A minibinder against a Spirochaetota acylphosphatase

A loop phenylalanine, met by both helices of the starting binder, was the most distinctive residue of this site. The target was acylphosphatase from a Spirochaetota bacterium, and its partner was a 74-residue minibinder. Nothing here was measured; every structure and every outcome was predicted.

The target sequence: MPGVRKHLIIRGRVQGVFYRVSFQERAFALDVTGWVKNNYEGSVEAVIEGSEGSIDKLIKWCYHGPRGASVTDVEVKSEEHTGSFNTLSIKHGGW

The starting design: QKEEIIKNFLDFLIAFLEDAINMLLPILLKRLLSEDDEDDEEEEEEEEELIIEPVEKFIKRTARYFKMLKKAQQ

Modelled complex:
């Protein structure tokens, strides 16, 4: 079966609480690839690819996040899988 | 390749340090500026718990990256 691609916007108290590094660790354990970053307005944004089961598990975790996070919303959009990632990267600085 | 491993580690390190600073600075300022009558061991334990697990994971991840770099140099 082809993989799944999701675009996530995660809102709440989610920056400054180790969300990105915890997200990356979880993604590595699930064989999920893509990227995660902090947005200027305070959200965490990610694009992820993987098996449907692994993606579902990672999204389920996103509603809770690491200890210290307070997640208020997880926006999920399905996208066409492209196979364009070979790891789960953390993006910085907007560039 | 070695350059990719270094970049991935630096991106991870920057994110970890940013969040560690954001978590630690308010705690340190509160403790440095507080009066002596605010002696709350339970609150201090909760604050420390928020840092300890991420630091333990950081140490393990850093060791893994150095292992990968050592292999890439062969």
């Amino acid at each position: 079966m082809p993989g799944v691609r999701k675009h996530l916007i995660i809102r709440g108290r989610v920056q400054g609480v180790f969300y990105r590094v915890s997200f990356q660790e979880r993604a590595f354990a699930l064989d999920v690839t893509g990227w995660v970053k902090n947005n200027y307005e305070g959200s965490v944004e990610a694009v992820i690819e993987g098996s449907e089961g692994s993606i579902d598990k990672l999204i389920k975790w996103c509603y809770h996040g690491p200890r210290g996070a307070s997640v208020t919303d997880v926006e999920v959009k399905s996208e066409e899988h492209t196979g364009s990632f070979n790891t789960l990267s953390i993006k910085h600085g907007g560039w | 390749q070695k350059e990719e491993i270094i970049k991935n580690f630096l991106d991870f390190l920057i994110a970890f340090l940013e969040d560690a600073i954001n978590m630690l600075l308010p705690i340190l300022l509160k403790r440095l500026l507080s009066e002596d009558d605010e002696d709350d061991e339970e609150e201090e334990e909760e604050e420390e718990e928020l840092i300890i697990e991420p630091v333990e994971k950081f140490i393990k991840r850093t060791a893994r990256y150095f292992k990968m770099l050592k292999k890439a140099q062969q």

That phenylalanine was the target's F18. From here on, a name like F18 means a target residue unless I say otherwise, and a "position" always belongs to the binder. Each mutant was made from the working design, the best one so far.

The first mutant combined F to I at position 12, D to M at position 19 and R to H at position 61. On the first helix, the phenylalanine had touched V21, while the aspartate paired with R20 and hydrogen-bonded to the F18 backbone. On the second, the arginine had met Q24, E25 and F28. With these mutations, the binder likely ranked far below the starting design. No reliable binding pose emerged. Lost polar bonds may have mattered, but no single mutation could be blamed.

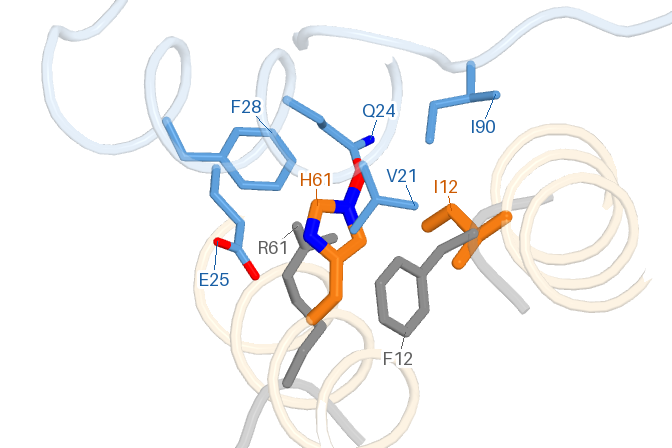
R to H at position 61 and F to I at position 12, with old side chains gray, new ones orange, and target residues including V21, Q24, E25 and F28 blue. Each close-up shows one of several predicted models, with close polar atoms joined by dashes; the text goes by what most predictions agree on, which may be fewer bonds.

Next came K to V at position 57, where the second-helix lysine had made no lasting contact. Carrying it, the design was probably a stronger binder, and it became the working design. Valine lay against E25 and the binder's F16 reached V21, although position 61 lost its bond to Q24. A compact nonpolar side chain may have let the helices settle closer to the target.

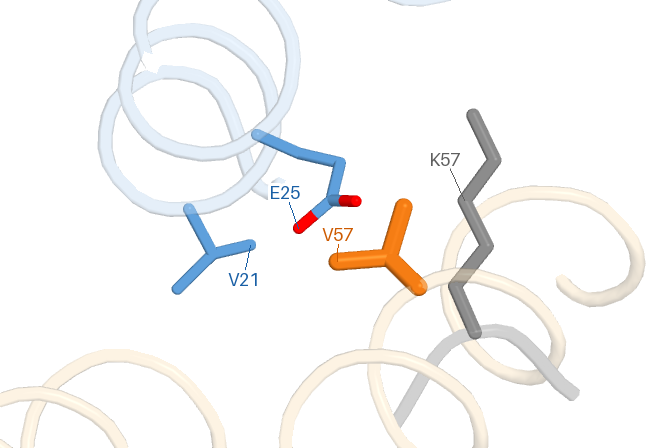
K to V at position 57, beside target V21 and E25.

F to L at position 16 replaced a first-helix ring resting on F18 and V21. The change was predicted to hurt binding badly. Leucine kept both neighbours, but positions 49 and 50 lost R67, and position 54 lost F18. The ring's bulk perhaps helped seat the other helix.

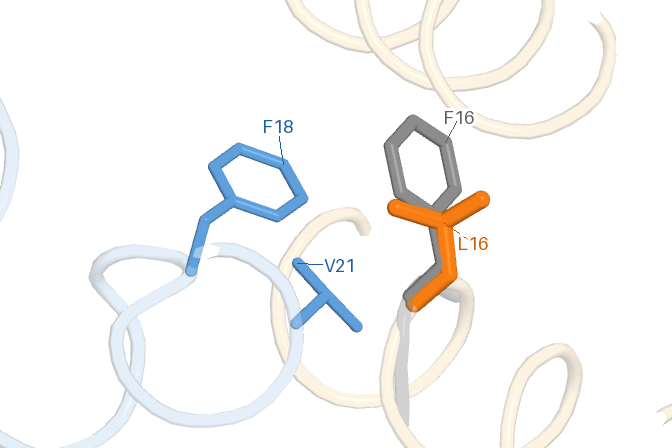
F to L at position 16, beside target F18 and V21.

Another mutant joined E to I at position 18, D to A at position 19, N to H at position 22 and K to R at position 60. Both acids had paired with R20, the asparagine had touched G16, and the lysine had grazed E25. With these, the binder likely ranked far below the working design. It found no dependable pose, plausibly because R20 had lost both partners, though the mutations were not separated.

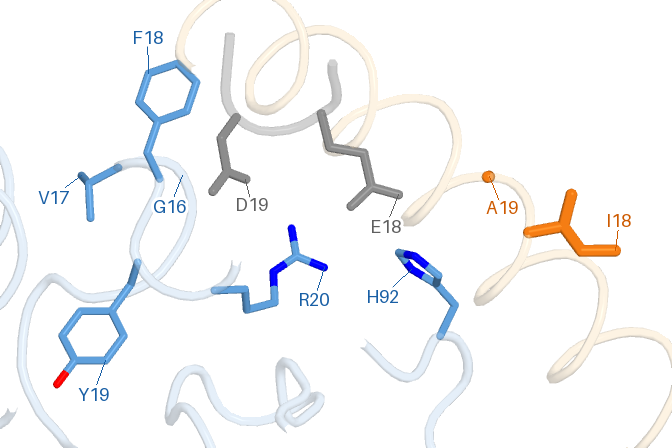
D to A at position 19 and E to I at position 18, overlaid on the earlier pose near target G16, F18 and R20.

M to F at position 23 altered a first-helix residue lying against V17 and F18. Carrying it, the design probably bound no differently. The ring touched only F18, which the binder's I51 now reached too, perhaps an even trade.

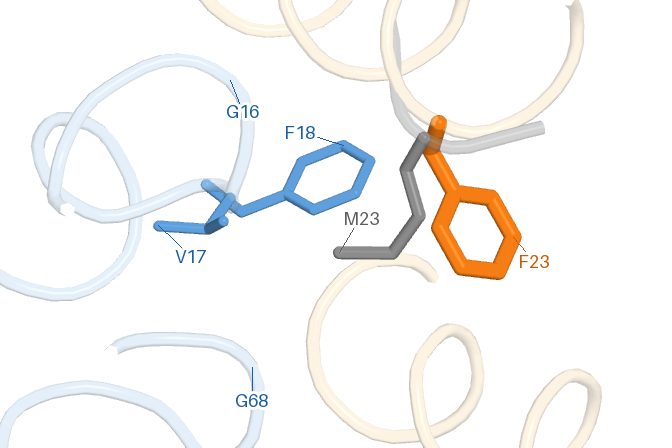
M to F at position 23, beside target V17 and F18.

M to W at position 23 put a larger ring in place of the same methionine. The change was predicted to be neutral. Tryptophan kept F18 and lost V17, while position 22 bonded to the G16 backbone. There seemed to be room for bulk, but no reward for it.

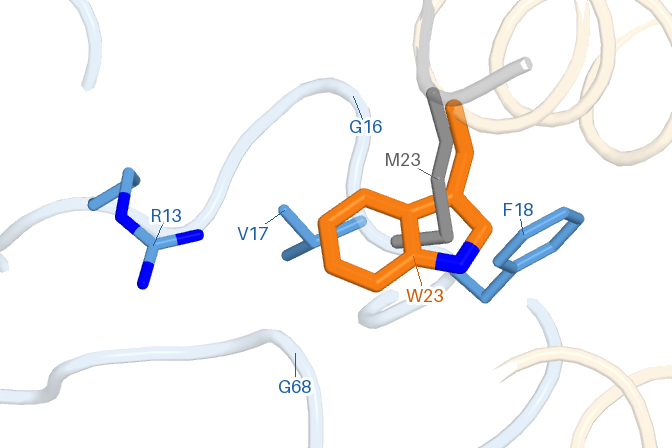
M to W at position 23, near target G16, V17 and F18.

Then came E to A at position 4, M to F at position 23, L to F at position 50 and P to L at position 54. The glutamate had bonded to N86, the leucine had touched R67, and the methionine and proline had both met F18. With these, the binder likely ranked below the working design. Both new rings and the new leucine touched F18, but the N86 bond vanished and position 57 left E25. Crowding around F18 was one possible cause.

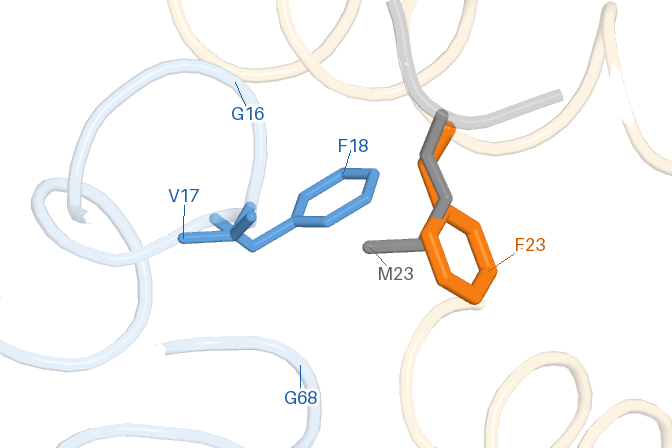
M to F at position 23, near target G16, V17 and F18.

M to F at position 23, beside V17 and F18, returned with E to R at position 48 and R to H at position 64, neither of which had a stable target partner. Carrying these, the design probably bound about as well. The ring and the binder's I51 met F18, while the other new residues stayed unengaged, which may explain why their charge mattered little.

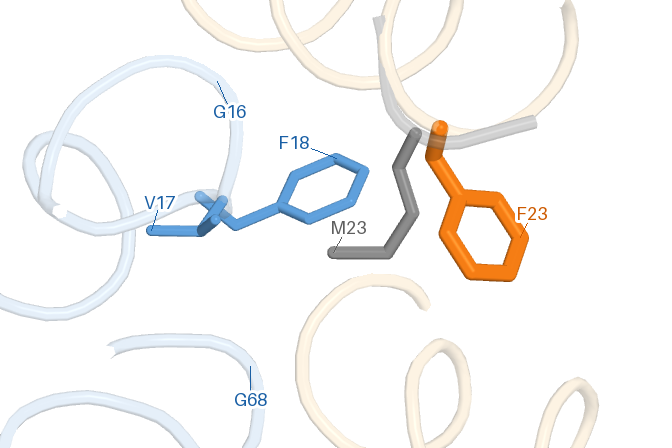
M to F at position 23, with target V17, F18 and G68.

E to K at position 49 reversed a second-helix charge that had paired with R67. The change was computed to be neutral. Lysine still lay against R67 despite their like charges, suggesting that the salt bridge had been worth little, as is common near solvent.

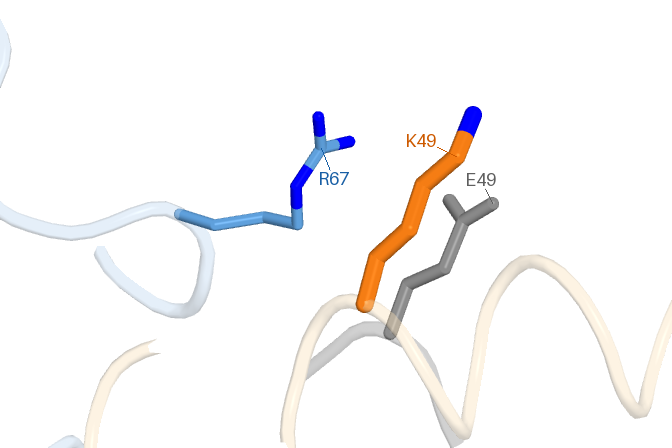
E to K at position 49, beside target R67.

The next mutant had A to D at position 15, D to N at position 19 and E to Q at position 49. The alanine had touched I90, and the acids had paired with R20 and R67 respectively. With these, the binder likely ranked alongside the working design. Asparagine bonded to the backbone of G16, V17 and F18, and glutamine to R67. The new aspartate took up R20, so relocating the charge may have compensated.

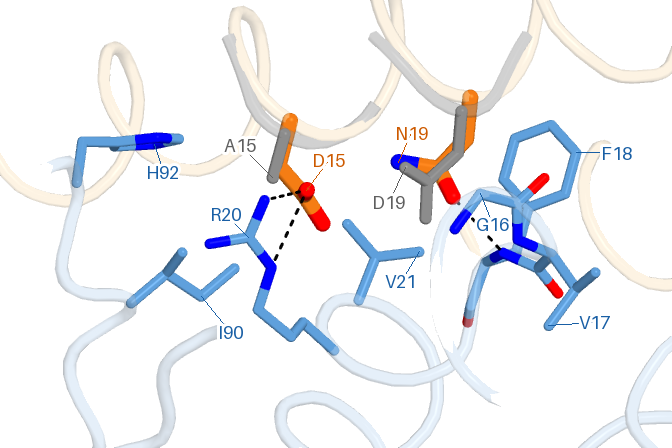
D to N at position 19 and A to D at position 15, near target F18, R20 and I90.

M to L at position 23 put a branched side chain where methionine had met V17 and F18. Carrying it, the design was probably no different a binder. Like the rings, leucine kept only F18, so the V17 contact appeared dispensable.

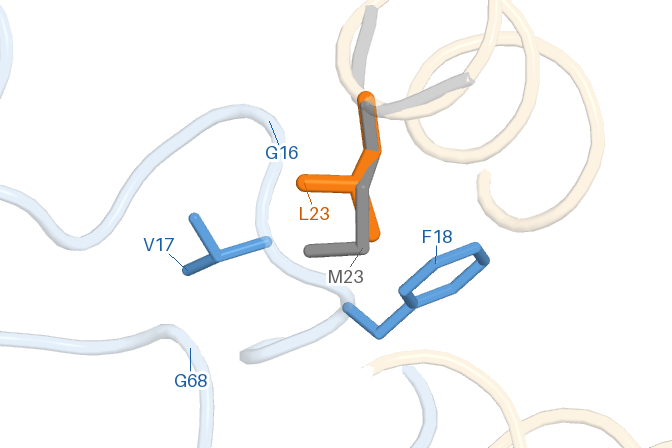
M to L at position 23, beside target V17 and F18.

F to M at position 16, D to E at position 19 and P to R at position 54 all changed neighbours of F18. They came with Y to W at position 65, where tyrosine had brushed Q24 and F28. Together they were predicted to hurt binding severely. The first three still met F18, with added bonds to the target backbone, but position 20 lost F18 and the tryptophan held nothing steadily. Extra hydrogen bonds apparently could not offset a poorer fit.

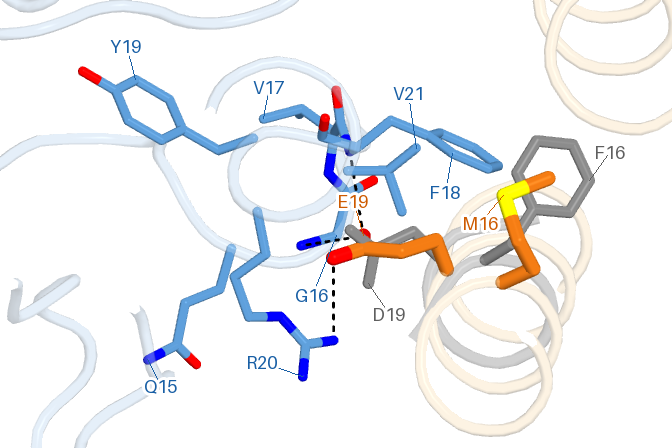
D to E at position 19 and F to M at position 16, near target F18, R20 and V21.

P to M at position 54 changed only the proline resting on F18. With it, the binder likely ranked below the working design. Methionine kept F18, but despite some gains elsewhere, position 16 lost V21, position 50 lost R67 and position 57 lost E25. A longer side chain may have wedged the surfaces apart, consistent with the leucine and arginine mutants here.

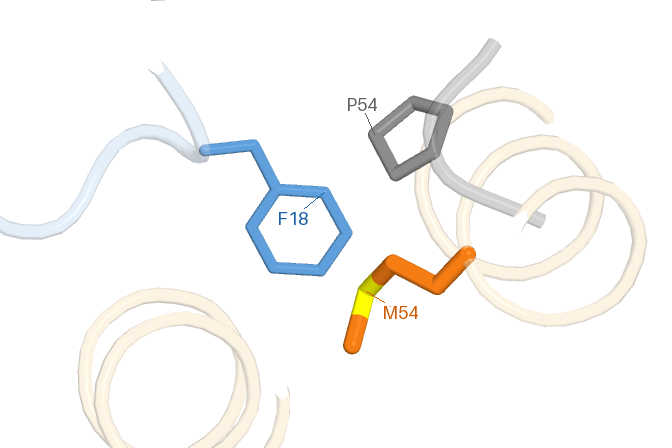
P to M at position 54, beside target F18.

Next were I to S at position 14, A to G at position 20 and L to F at position 50, whose old residues had touched H92, F18 and R67 respectively. Carrying these, the design was probably a far weaker binder. The ring reached R67 and G68, but serine and glycine only skimmed their partners. Thinner packing, or glycine's tendency to loosen helices, could have contributed.

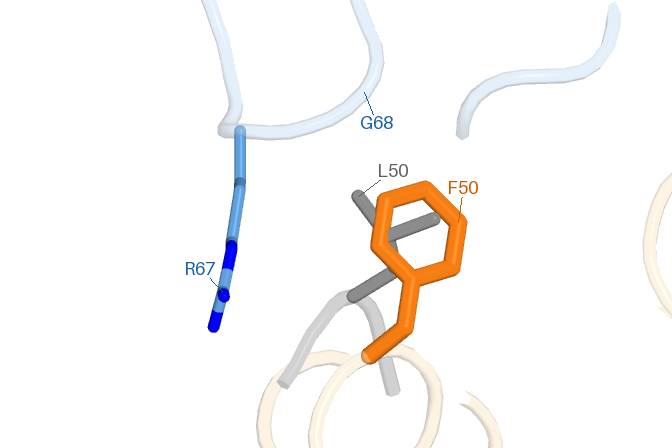
L to F at position 50, beside target R67 and G68.

N to S at position 22 came with P to D at position 26 and R to L at position 61. The asparagine had touched G16, the proline had no steady partner, and the arginine had paired with E25 and leaned on F28. The changes were predicted to help binding, and all entered the working design. Serine kept G16, aspartate stayed free, and leucine nestled among V21, Q24, E25 and F28, while the binder's E53 reached P66 and R67. Covering a partly greasy patch may have outweighed the salt bridge, though removing a helical proline could also have helped.

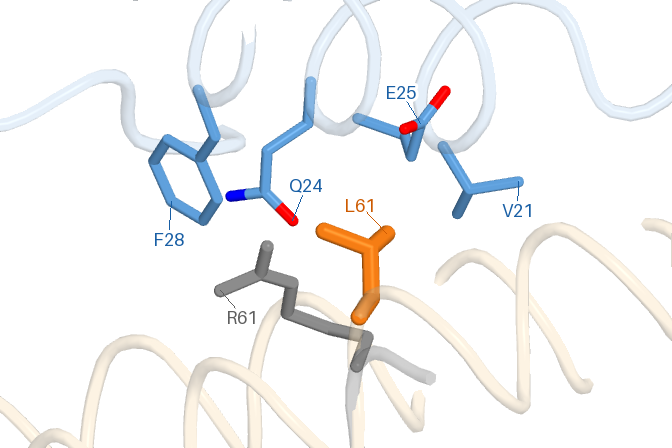
R to L at position 61, among target V21, Q24, E25 and F28.

Onto that design went M to F at position 23, E to L at position 49, L to Q at position 50 and P to A at position 54. The methionine and proline had touched F18, the leucine had rested on R67, and the glutamate had scarcely reached it. With these, the binder likely ranked above the working design, and replaced it. Phenylalanine and alanine kept F18, leucine and glutamine lay along R67, and the binder's E46 paired with that arginine. Small, helix-friendly alanine plausibly suited its spot, but the credit belonged to the set.

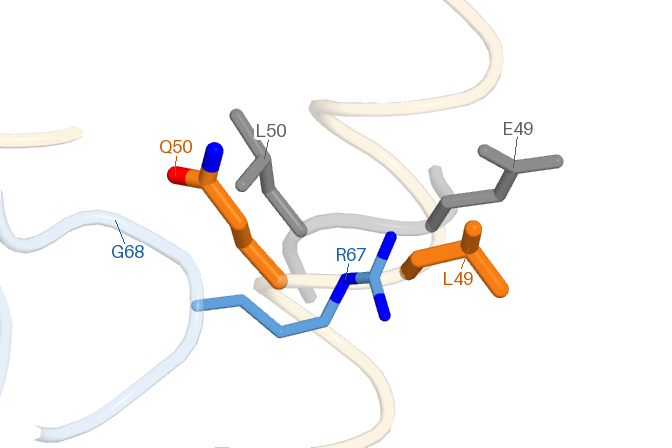
L to Q at position 50 and E to L at position 49, beside target R67 and G68.

F to L at position 12, K to R at position 60 and R to H at position 64 replaced residues touching V21, E25 and F28 respectively. Carrying these, the design probably bound much as before. Each kept its partner, with leucine adding I90 and arginine forming a salt bridge. Losses elsewhere at G16, P66 and G68 may have cancelled those gains.

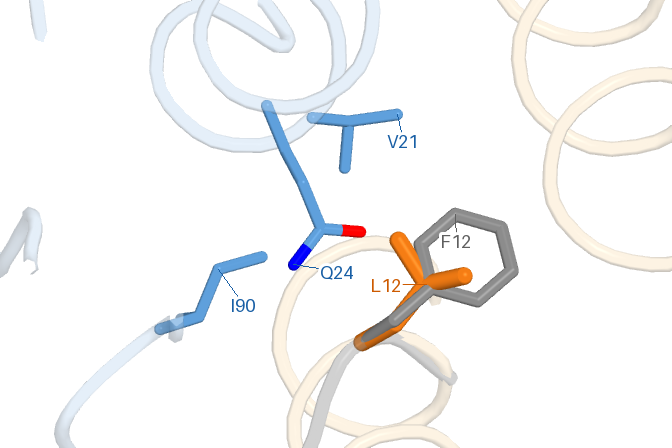
F to L at position 12, beside target V21 and I90.

F to L at position 12, beside V21, was also combined with E to D at position 53 and Y to T at position 65. The glutamate had met P66 and R67, and the tyrosine Q24 and F28. The changes were predicted to be neutral. Leucine again added I90, aspartate paired with R67, and threonine fell out of contact, so gains and losses seemingly balanced.

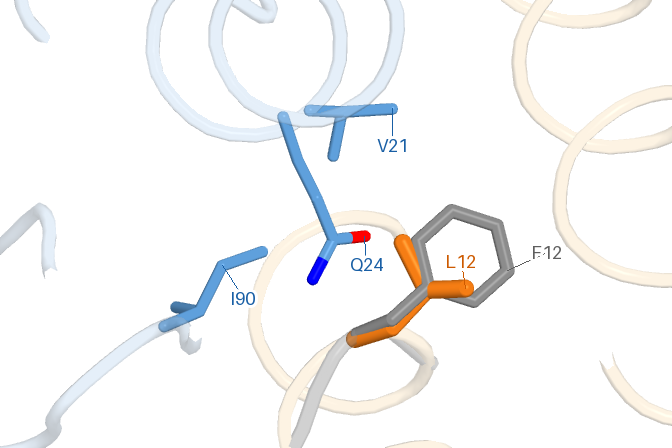
F to L at position 12, with target V21, Q24 and I90.

The best design overall therefore carried the binder residues S22, F23, D26, L49, Q50, A54, V57 and L61. It was predicted to bind far better than the start, and in its confidently modelled interface the aspartate at position 26 also paired with R13.

Its sequence: QKEEIIKNFLDFLIAFLEDAISFLLDILLKRLLSEDDEDDEEEEEEEELQIIEAVEVFIKLTARYFKMLKKAQQ

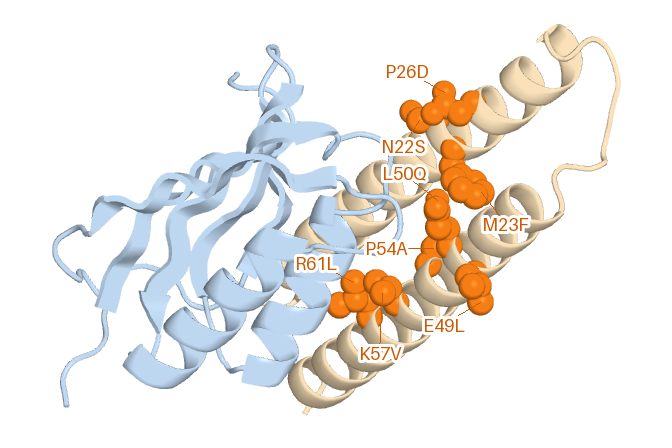
The whole final complex, with the target pale blue, the binder pale orange, and side chains that differ from the start as orange spheres.

So what did this target want? Above all, the predictions favored a close fit around F18: phenylalanine at position 16, a small residue at position 54, and a sizeable hydrophobic one at position 23, where several served equally. They also favored valine over lysine at position 57.

On the less certain evidence of combined mutations, they favored leucine at position 61, aspartate or asparagine at position 19 to bond with the loop backbone, and acids within reach of R20. Near R67, side chains lying along the arginine seemed to serve, with no acid required at position 49. The things to avoid were losing the ring at position 16 and adding bulk at position 54, and probably also making position 19 nonpolar or trimming positions 14 and 20.